The starting design is a 125-residue nanobody set against small ribosomal subunit protein bS6 from Bacillales Family X. Incertae Sedis.

Target: MRRYEVLFILRPDLGEEAVAEHRERLQEIIRAQGGEIEKVEDMGKRRLAYEIKKFREGIYTVIYFRGTPQTVKEVERVLGITEAIIRHLVVKHDDDAA

Starting design: EVQLVESGGGVVQPGGSLRLSCAASGFTFSRYAMYWYRQAAGIERELIAAIEIGGRTYYVDSVKGRFTISRDNSENTMYLQMNSLRAEDTGLYYCARPSGRNQYPGDPASDGGSWGQGTLVTVSS

In silico complex, binder last:
């Protein structure tokens, strides 16, 4: 298993409860695909440098997890089809040296 | 410390070309989105191009088809190829890095990002 982080950006017009539901759902998907959650980072609502899907702000979350390529494949698939998520990125952490 | 140093500015005739460089140091360049901004006299600094970690690019309409942003992660350098330059492209060009690690297209102007000192581009006959 390898360490990963996933950044995803939610629409800024979601309420706190909807944001929490999206965060929890992705964690459940990671676990279902054999992953382990290490940390969830709420970065809050932030201004975007340019419009993404007509939004200039987004609600950022980073989830740190351990998993396999299959874990990542399912995470990326779900994020890509979730309309509330305007952008996402998965980063592999096999080069954490400063 | 984070340092961004722009170069390649100069005086060029309308229709001409320039290539700007942004040399980066003090951080893991490959883990950041990078931006070009420009500032014309009497106008606020504006984003003109961005390049994300995965290579996805963004351009404002006024430069699409004329400017190309690129990066070389092995050299810690971002570039802006500017073709078909117009008088309205005159200004001070800045490279910028967003705040925070692994920043997807965060706004360095609002989030306290890092900036270079700028390189001047003058388009005149």
């Amino acid at each position: 298993m390898r360490r990963y982080e996933v950044l995803f950006i939610l629409r800024p017009d979601l309420g706190e409860e909807a944001v929490a539901e999206h965060r929890e759902r992705l964690q459940e998907i990671i676990r279902a695909q054999g992953g382990e959650i290490e940390k969830v980072e709420d970065m809050g609502k932030r201004r975007l440098a340019y419009e993404i899907k007509k939004f200039r702000e987004g609600i950022y979350t980073v989830i740190y997890f351990r998993g396999t390529p299959q874990t990542v494949k399912e995470v990326e698939r779900v994020l890509g089809i979730t309309e509330a998520i305007i952008r996402h990125l998965v980063v592999k952490h096999d080069d954490d040296a400063a | 410390e984070v340092q961004l140093v722009e170069s390649g500015g100069g005086v060029v005739q309308p229709g001409g070309s320039l290539r700007l460089s942004c040399a980066a140091s003090g951080f893991t360049f490959s883990r950041y989105a990078m931006y070009w901004y420009r500032q014309a006299a009497g106008i606020e600094r504006e984003l003109i191009a961005a390049i994300e970690i995965g290579g996805r690019t963004y351009y404002v309409d006024s430069v699409k088809g004329r400017f190309t942003i690129s990066r070389d992660n092995s050299e810690n350098t971002m570039y802006l190829q500017m073709n078909s330059l117009r008088a309205e492209d005159t200004g001070l060009y800045y490279c910028a890095r967003p705040s925070g690690r692994n920043q997807y297209p965060g706004d360095p102007a609002s989030d306290g990002g890092s900036w270079g000192q700028g390189t001047l581009v003058t388009v005149s006959s």

Every structure and binding effect described here is computed, not measured. Numbering is sequential along each chain and follows no antibody scheme.

The binder lies across the target's strands and an adjoining loop. Binder L47, A50, E52 and Y58 gather around target Y50 in that loop. In CDR3, P105 and D107 make backbone hydrogen bonds to target A49 and R47, while R101 and D111 form salt bridges with target E5 and R46. Each step edits the baseline, the best binder so far.

Step 1 pairs I53L with N102F. I53 rests on target L89, and N102 hydrogen-bonds to target E5. The variant is predicted to bind about as tightly as the start, which remains the baseline. L53 keeps its contact, and F102 spreads over target E5, L7, V62 and V91, perhaps trading the hydrogen bond for packing of similar worth.

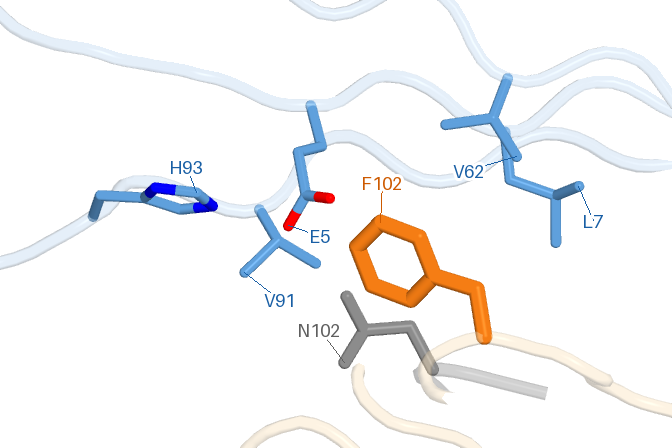
N102F beside target E5, L7, V62 and V91, with the old side chain gray, the new one orange and target residues blue. In every panel, a dashed line is a polar contact in that particular model; the description keeps to bonds found in a majority of the models.

Step 2 tries E52R and Y58H in CDR2. E52 hydrogen-bonds to target Y50, and Y58 lies against it. Together the edits greatly weaken predicted binding and are dropped. No reliable placement emerges, so there are no new contacts to interpret, though disturbing two partners of target Y50 is a plausible cause.

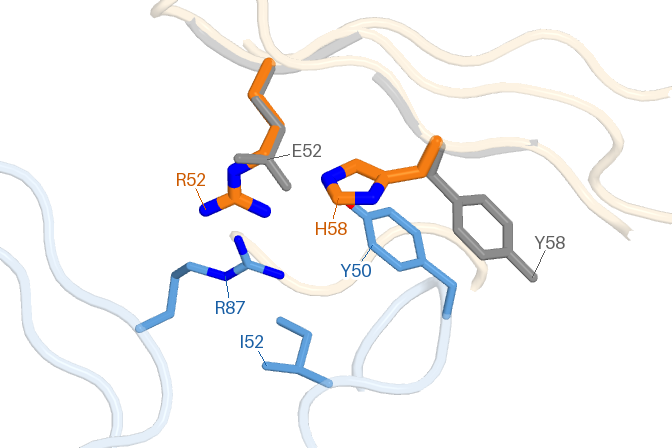
E52R and Y58H laid onto the baseline's pose, near target Y50, I52 and R87.

Step 3 combines E52M with Y104S, replacing the glutamate bonded to target Y50 and a ring resting on target L7 and R87. In this binder, the pair severely impairs modelled binding and is set aside. The binder's position becomes uncertain. Losing either the polar contact or the aromatic surface could be responsible.

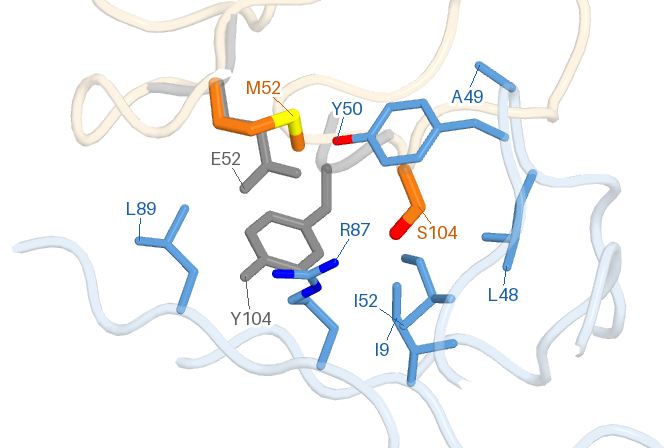
Y104S and E52M laid onto the baseline's pose, near target Y50, R87 and L89.

Step 4 is I53F, at the contact with target L89. Predicted change in binding: essentially none, so the baseline stays. The ring also reaches target V91, while binder D107 loses its salt bridge to target R47. Extra hydrophobic bulk here seems to bring no net benefit.

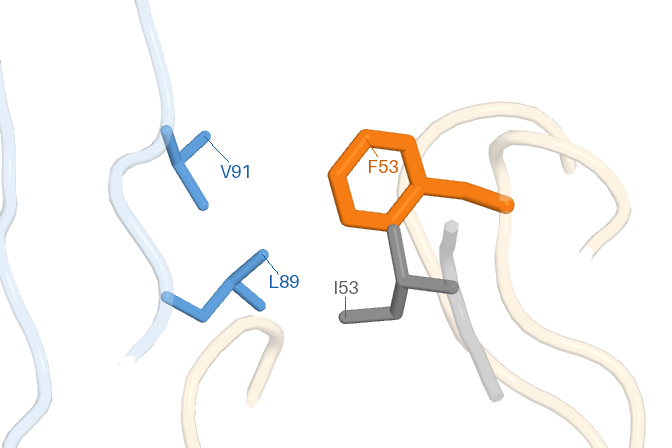
I53F beside target L89 and V91.

Step 5, D111E, lengthens the acid paired with target R46. The sequence containing it is expected to bind with much the same tightness and is not kept. E111 retains the salt bridge and adds packing on that arginine, suggesting that either acid can serve.

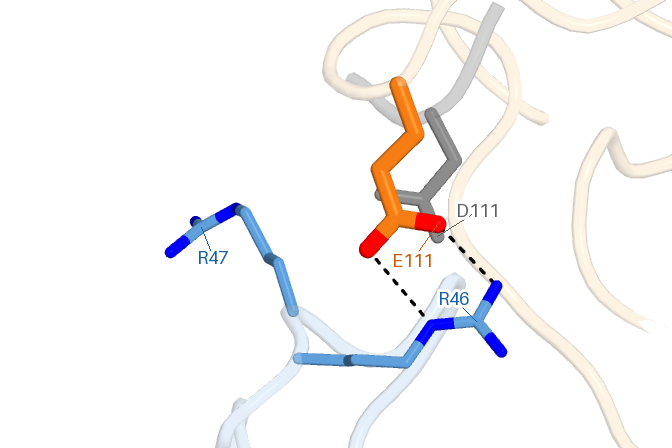
D111E beside target R46 and R47.

Step 6 makes G100R and Q103L in CDR3. G100 has no consistent contact, and Q103 only grazes target M43, R46 and Y60. The pair strengthens predicted binding, and both edits enter the baseline. R100 forms a salt bridge with target E41 and lies along target M43, while L103 settles against the residues that glutamine grazed. Charge pairing and a closer nonpolar fit may both help, but their shares cannot be separated here.

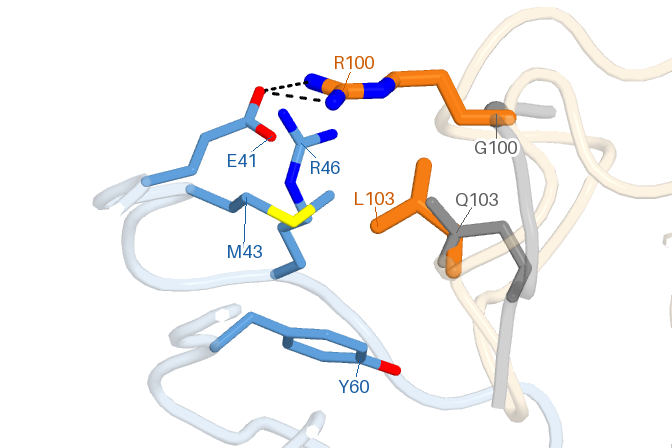
Q103L and G100R among target E41, M43, R46 and Y60.

Step 7 is G106V, at a glycine whose backbone hydrogen-bonds to target Y60. Introduced into the baseline, it improves computed binding and is carried forward. V106 keeps that bond and packs against target R46. Binder Y104 gains contact with target Y50, while binder I53 leaves target L89. Valine probably fills unused space and may also restrain the loop.

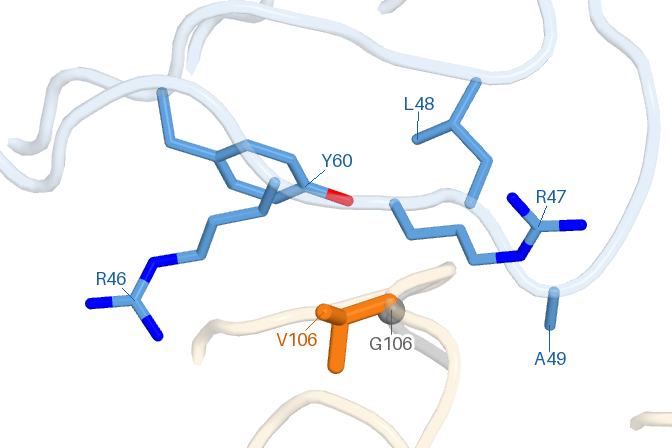
G106V beside target R46, R47 and Y60.

Step 8 applies R101K and D111R to the salt bridges with target E5 and R46. Predicted direction of binding: sharply downward, and the baseline stands. K101 has no lasting contact, R111 puts positive charge beside target R46, and binder N102 loses target V62 and Y64. Turning attraction into repulsion is a likely cause, although neither edit is isolated.

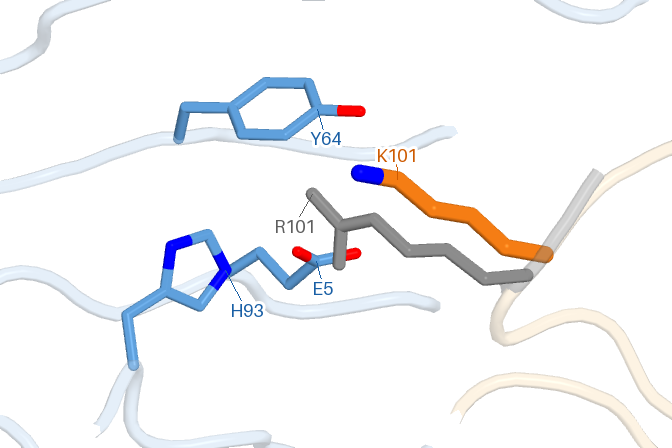
R101K near target E5, Y64 and H93.

Step 9 brings R31H, N102R and S110F. In the baseline, R31 touches target A98, N102 hydrogen-bonds to target E5 and Y64 and touches V62, and S110 rests on target R47. The variant is modelled to bind about equally well and is not adopted. H31 loses its contact and F110 stays on target R47. R102 forms a salt bridge with target E5, hydrogen-bonds to target H93 and touches V91. Gains and losses may cancel.

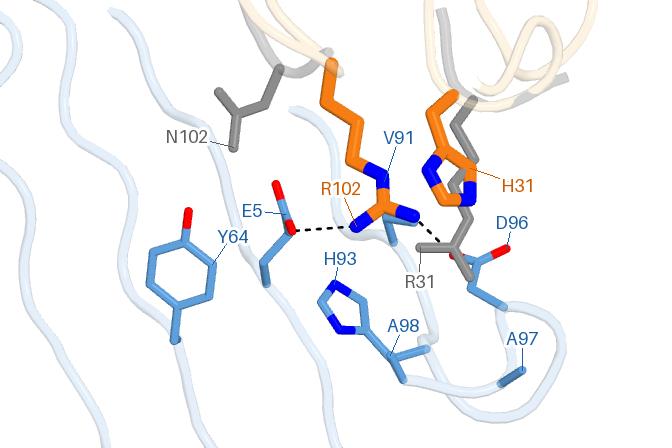
N102R and R31H near target E5, V91, H93 and A98.

Step 10 joins R100N and P105M. R100 engages target E41 and M43 and hydrogen-bonds to target Y64. P105 bonds to the backbone of target A49 and lies on target Y50 and I52. The edits weaken predicted binding substantially and are discarded. N100 merely brushes target M43, whereas M105 keeps proline's contacts and adds target R87. The lost arginine interactions are the more visible explanation, but methionine's bulk could also matter.

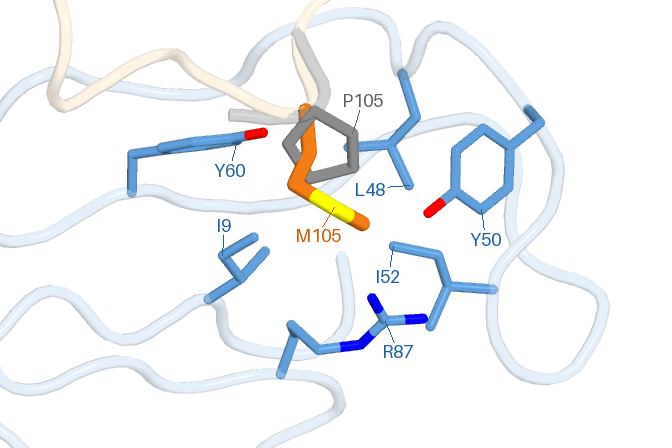
P105M beside target Y50, I52 and R87.

Step 11 tests R31F, E52D and Y58K. R31 touches target A98, E52 now only skims target L89, and Y58 leans on target Y50. In this binder, the set impairs expected binding and is left behind. F31 and D52 have no stable partners, while K58 still meets target Y50. A shorter acid or the missing aromatic ring may contribute.

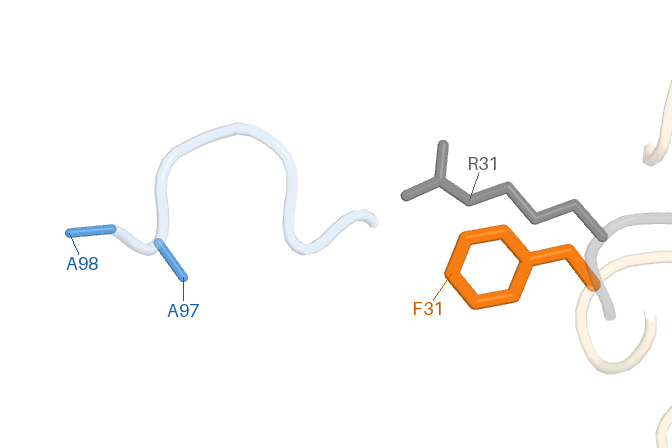
R31F near target A97 and A98.

Step 12 is Y58P alone, again at the ring against target Y50. The predicted effect on binding is steeply downward, so tyrosine stays. P58 still touches target Y50, but binder Y104 loses its packing and hydrogen bond there. Proline offers less surface and no backbone NH, so it may distort this part of the site.

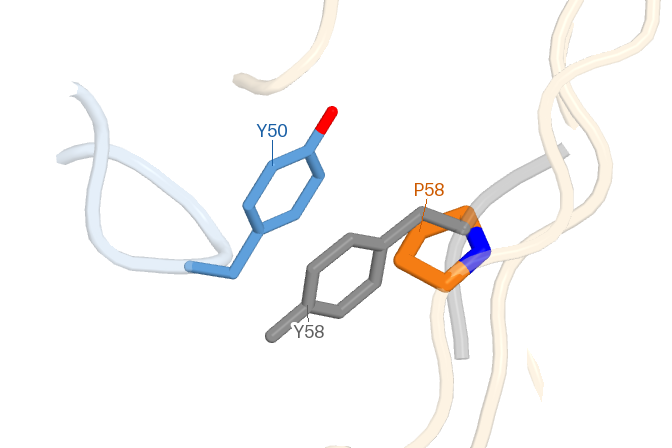
Y58P beside target Y50.

Step 13 couples R100I with V106F. R100 contacts target E41, M43 and Y64, and V106 contacts target R46 and Y60. This sequence is predicted to bind far more loosely and is dropped. I100 keeps only target M43, and F106 touches target R46 without the backbone bond to target Y60. Hydrophobic bulk apparently cannot replace the lost polar interactions.

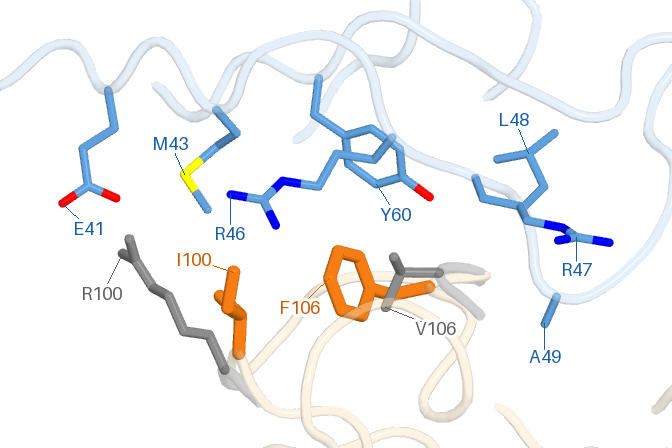
V106F and R100I among target E41, M43, R46 and Y60.

Step 14, R56V, replaces a positive side chain lying close to target R87. It leaves computed binding about unchanged, and the baseline holds. V56 makes no persistent contact, though binder I53 and Y104 regain target L89 and R87, respectively. Removing the like charge seems insufficient by itself.

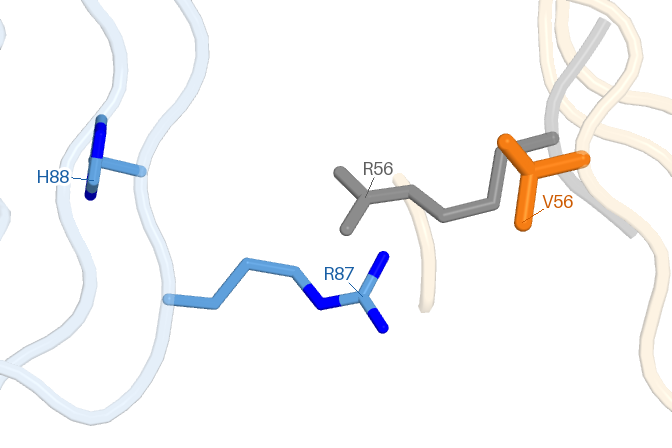
R56V near target R87 and H88.

Step 15 makes R101N, L103R and S110R. R101 pairs with target E5, L103 covers target M43, R46 and Y60, and S110 touches target R47. Introduced together, they badly impair predicted binding and are not retained. The binder shifts: R103 takes over target E5, N101 grazes target M43, R110 meets the like-charged target R47, and R100 loses target E41 and M43. The rearranged charges probably pull CDR3 out of place.

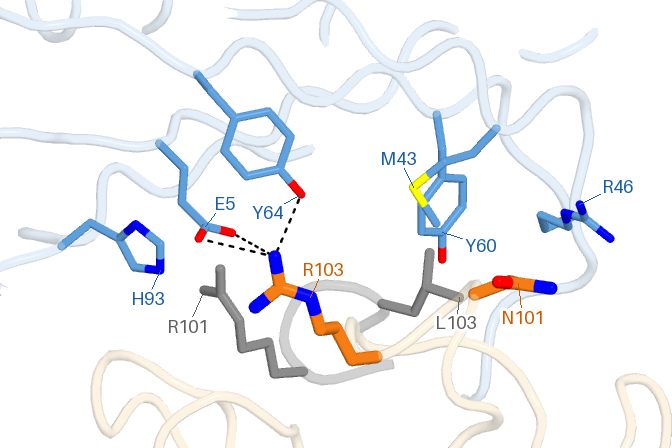
L103R and R101N among target E5, M43, R46 and Y60.

Step 16 combines R101I, Y104K and D107S. R101 pairs with target E5, Y104 packs and hydrogen-bonds with target Y50, and D107 holds target R47 through backbone and side chain. Modelled direction of binding: far downward, leaving the baseline in place. No dependable arrangement is found, so the loss of these anchors is only a plausible explanation.

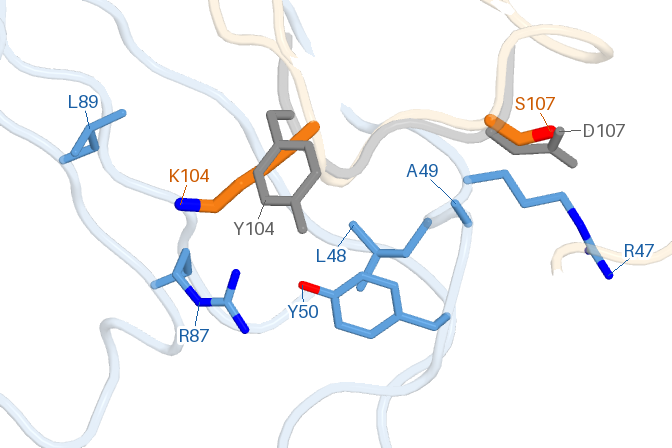
Y104K and D107S laid onto the baseline's pose, near target R47, Y50 and R87.

Step 17 tries R56W, R101K and P105A. R56 sits near target R87, R101 pairs with target E5, and P105 contacts target A49, Y50 and I52. The resulting sequence is predicted to bind more tightly and becomes the baseline. W56 packs against target R87, K101 loses the salt bridge, and A105 keeps its backbone bond and target Y50 but releases target I52. Binder E52 regains its hydrogen bond to target Y50. An aromatic face suits arginine and may supply what V56 did not, though no edit is isolated. The presence of K101 also points suspicion in step 8 toward D111R.

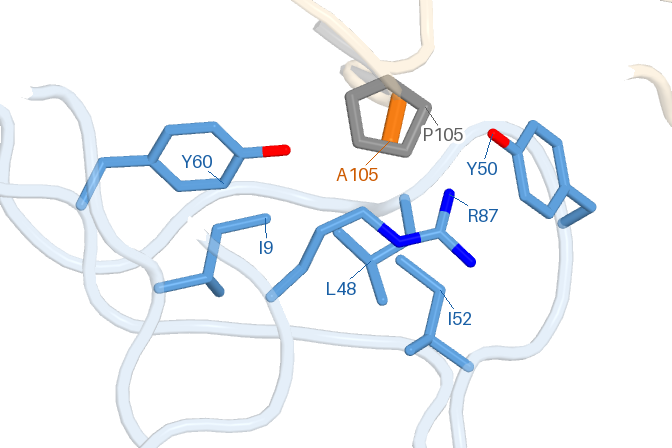
P105A beside target Y50, I52 and R87.

Step 18 applies R100N alone to the arginine engaging target E41, M43 and Y64. It weakens predicted binding, so arginine stays. N100 scarcely reaches target M43, and binder N102 moves from target E5 and V91 to target V62 and Y64. Both length and positive charge appear useful at position 100, consistent with the glycine and isoleucine variants.

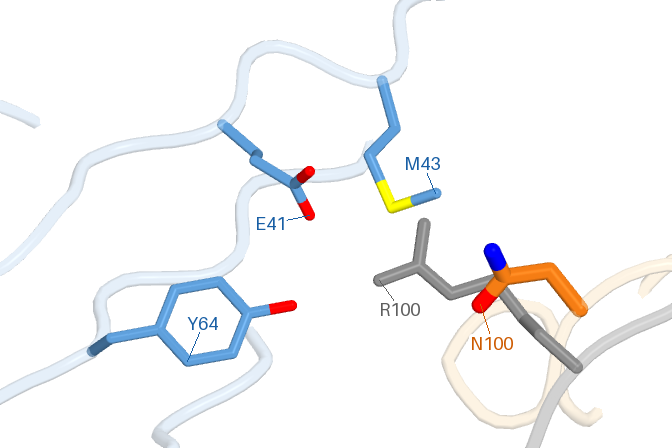
R100N near target E41, M43 and Y64.

Step 19 applies E52R alone, where glutamate packs and hydrogen-bonds with target Y50. In this binder, it greatly impairs computed binding and is not kept. R52 gives up those contacts and approaches target R87. Lost fit and charge repulsion probably combine, and may also have contributed in step 2.

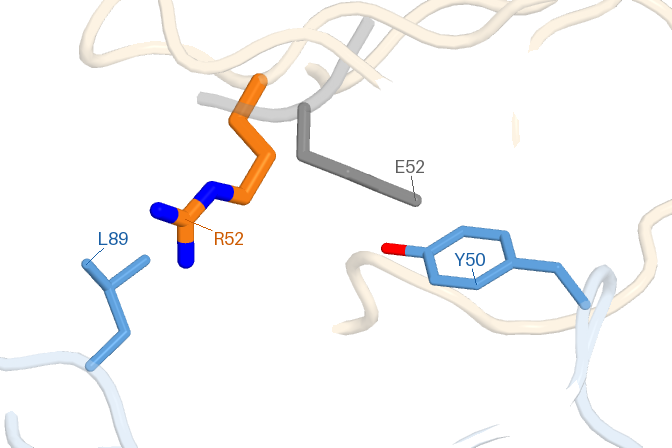
E52R near target Y50 and L89.

The best design in the series comes from step 17. It carries R56W, G100R, R101K, Q103L, P105A and G106V, has a confidently modelled interface, and is predicted to bind far better than the start.

Best design: EVQLVESGGGVVQPGGSLRLSCAASGFTFSRYAMYWYRQAAGIERELIAAIEIGGWTYYVDSVKGRFTISRDNSENTMYLQMNSLRAEDTGLYYCARPSRKNLYAVDPASDGGSWGQGTLVTVSS

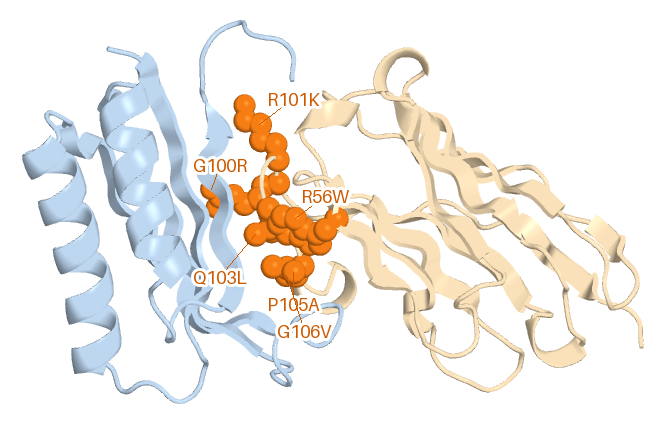
The whole final complex, with the target pale blue, the binder pale orange and side chains that differ from the start as orange spheres.

The predictions favor a binder whose CDR3 backbone, at positions 105 and 107, pairs with target A49 and R47, and whose L47, A50, E52 and Y58 surround target Y50. Single edits most clearly support glutamate at 52, tyrosine at 58, arginine at 100 reaching target E41, and valine at 106 against target R46. Combined edits suggest leucine at 103 on target M43 and Y60, tyrosine at 104 across target L7, I9 and R87 to L89, tryptophan at 56 against target R87, and a compact residue at 105. Either acid suits 111, while 53 accepts other hydrophobic side chains and 102 appears tolerant.

The predictions disfavor proline at 58, shorter uncharged residues at 100, and variants that remove the ring at 104. They also argue against adding positive charge near target R46, R47 and R87, an arginine-rich surface that appears better met by acids and by nonpolar or aromatic packing.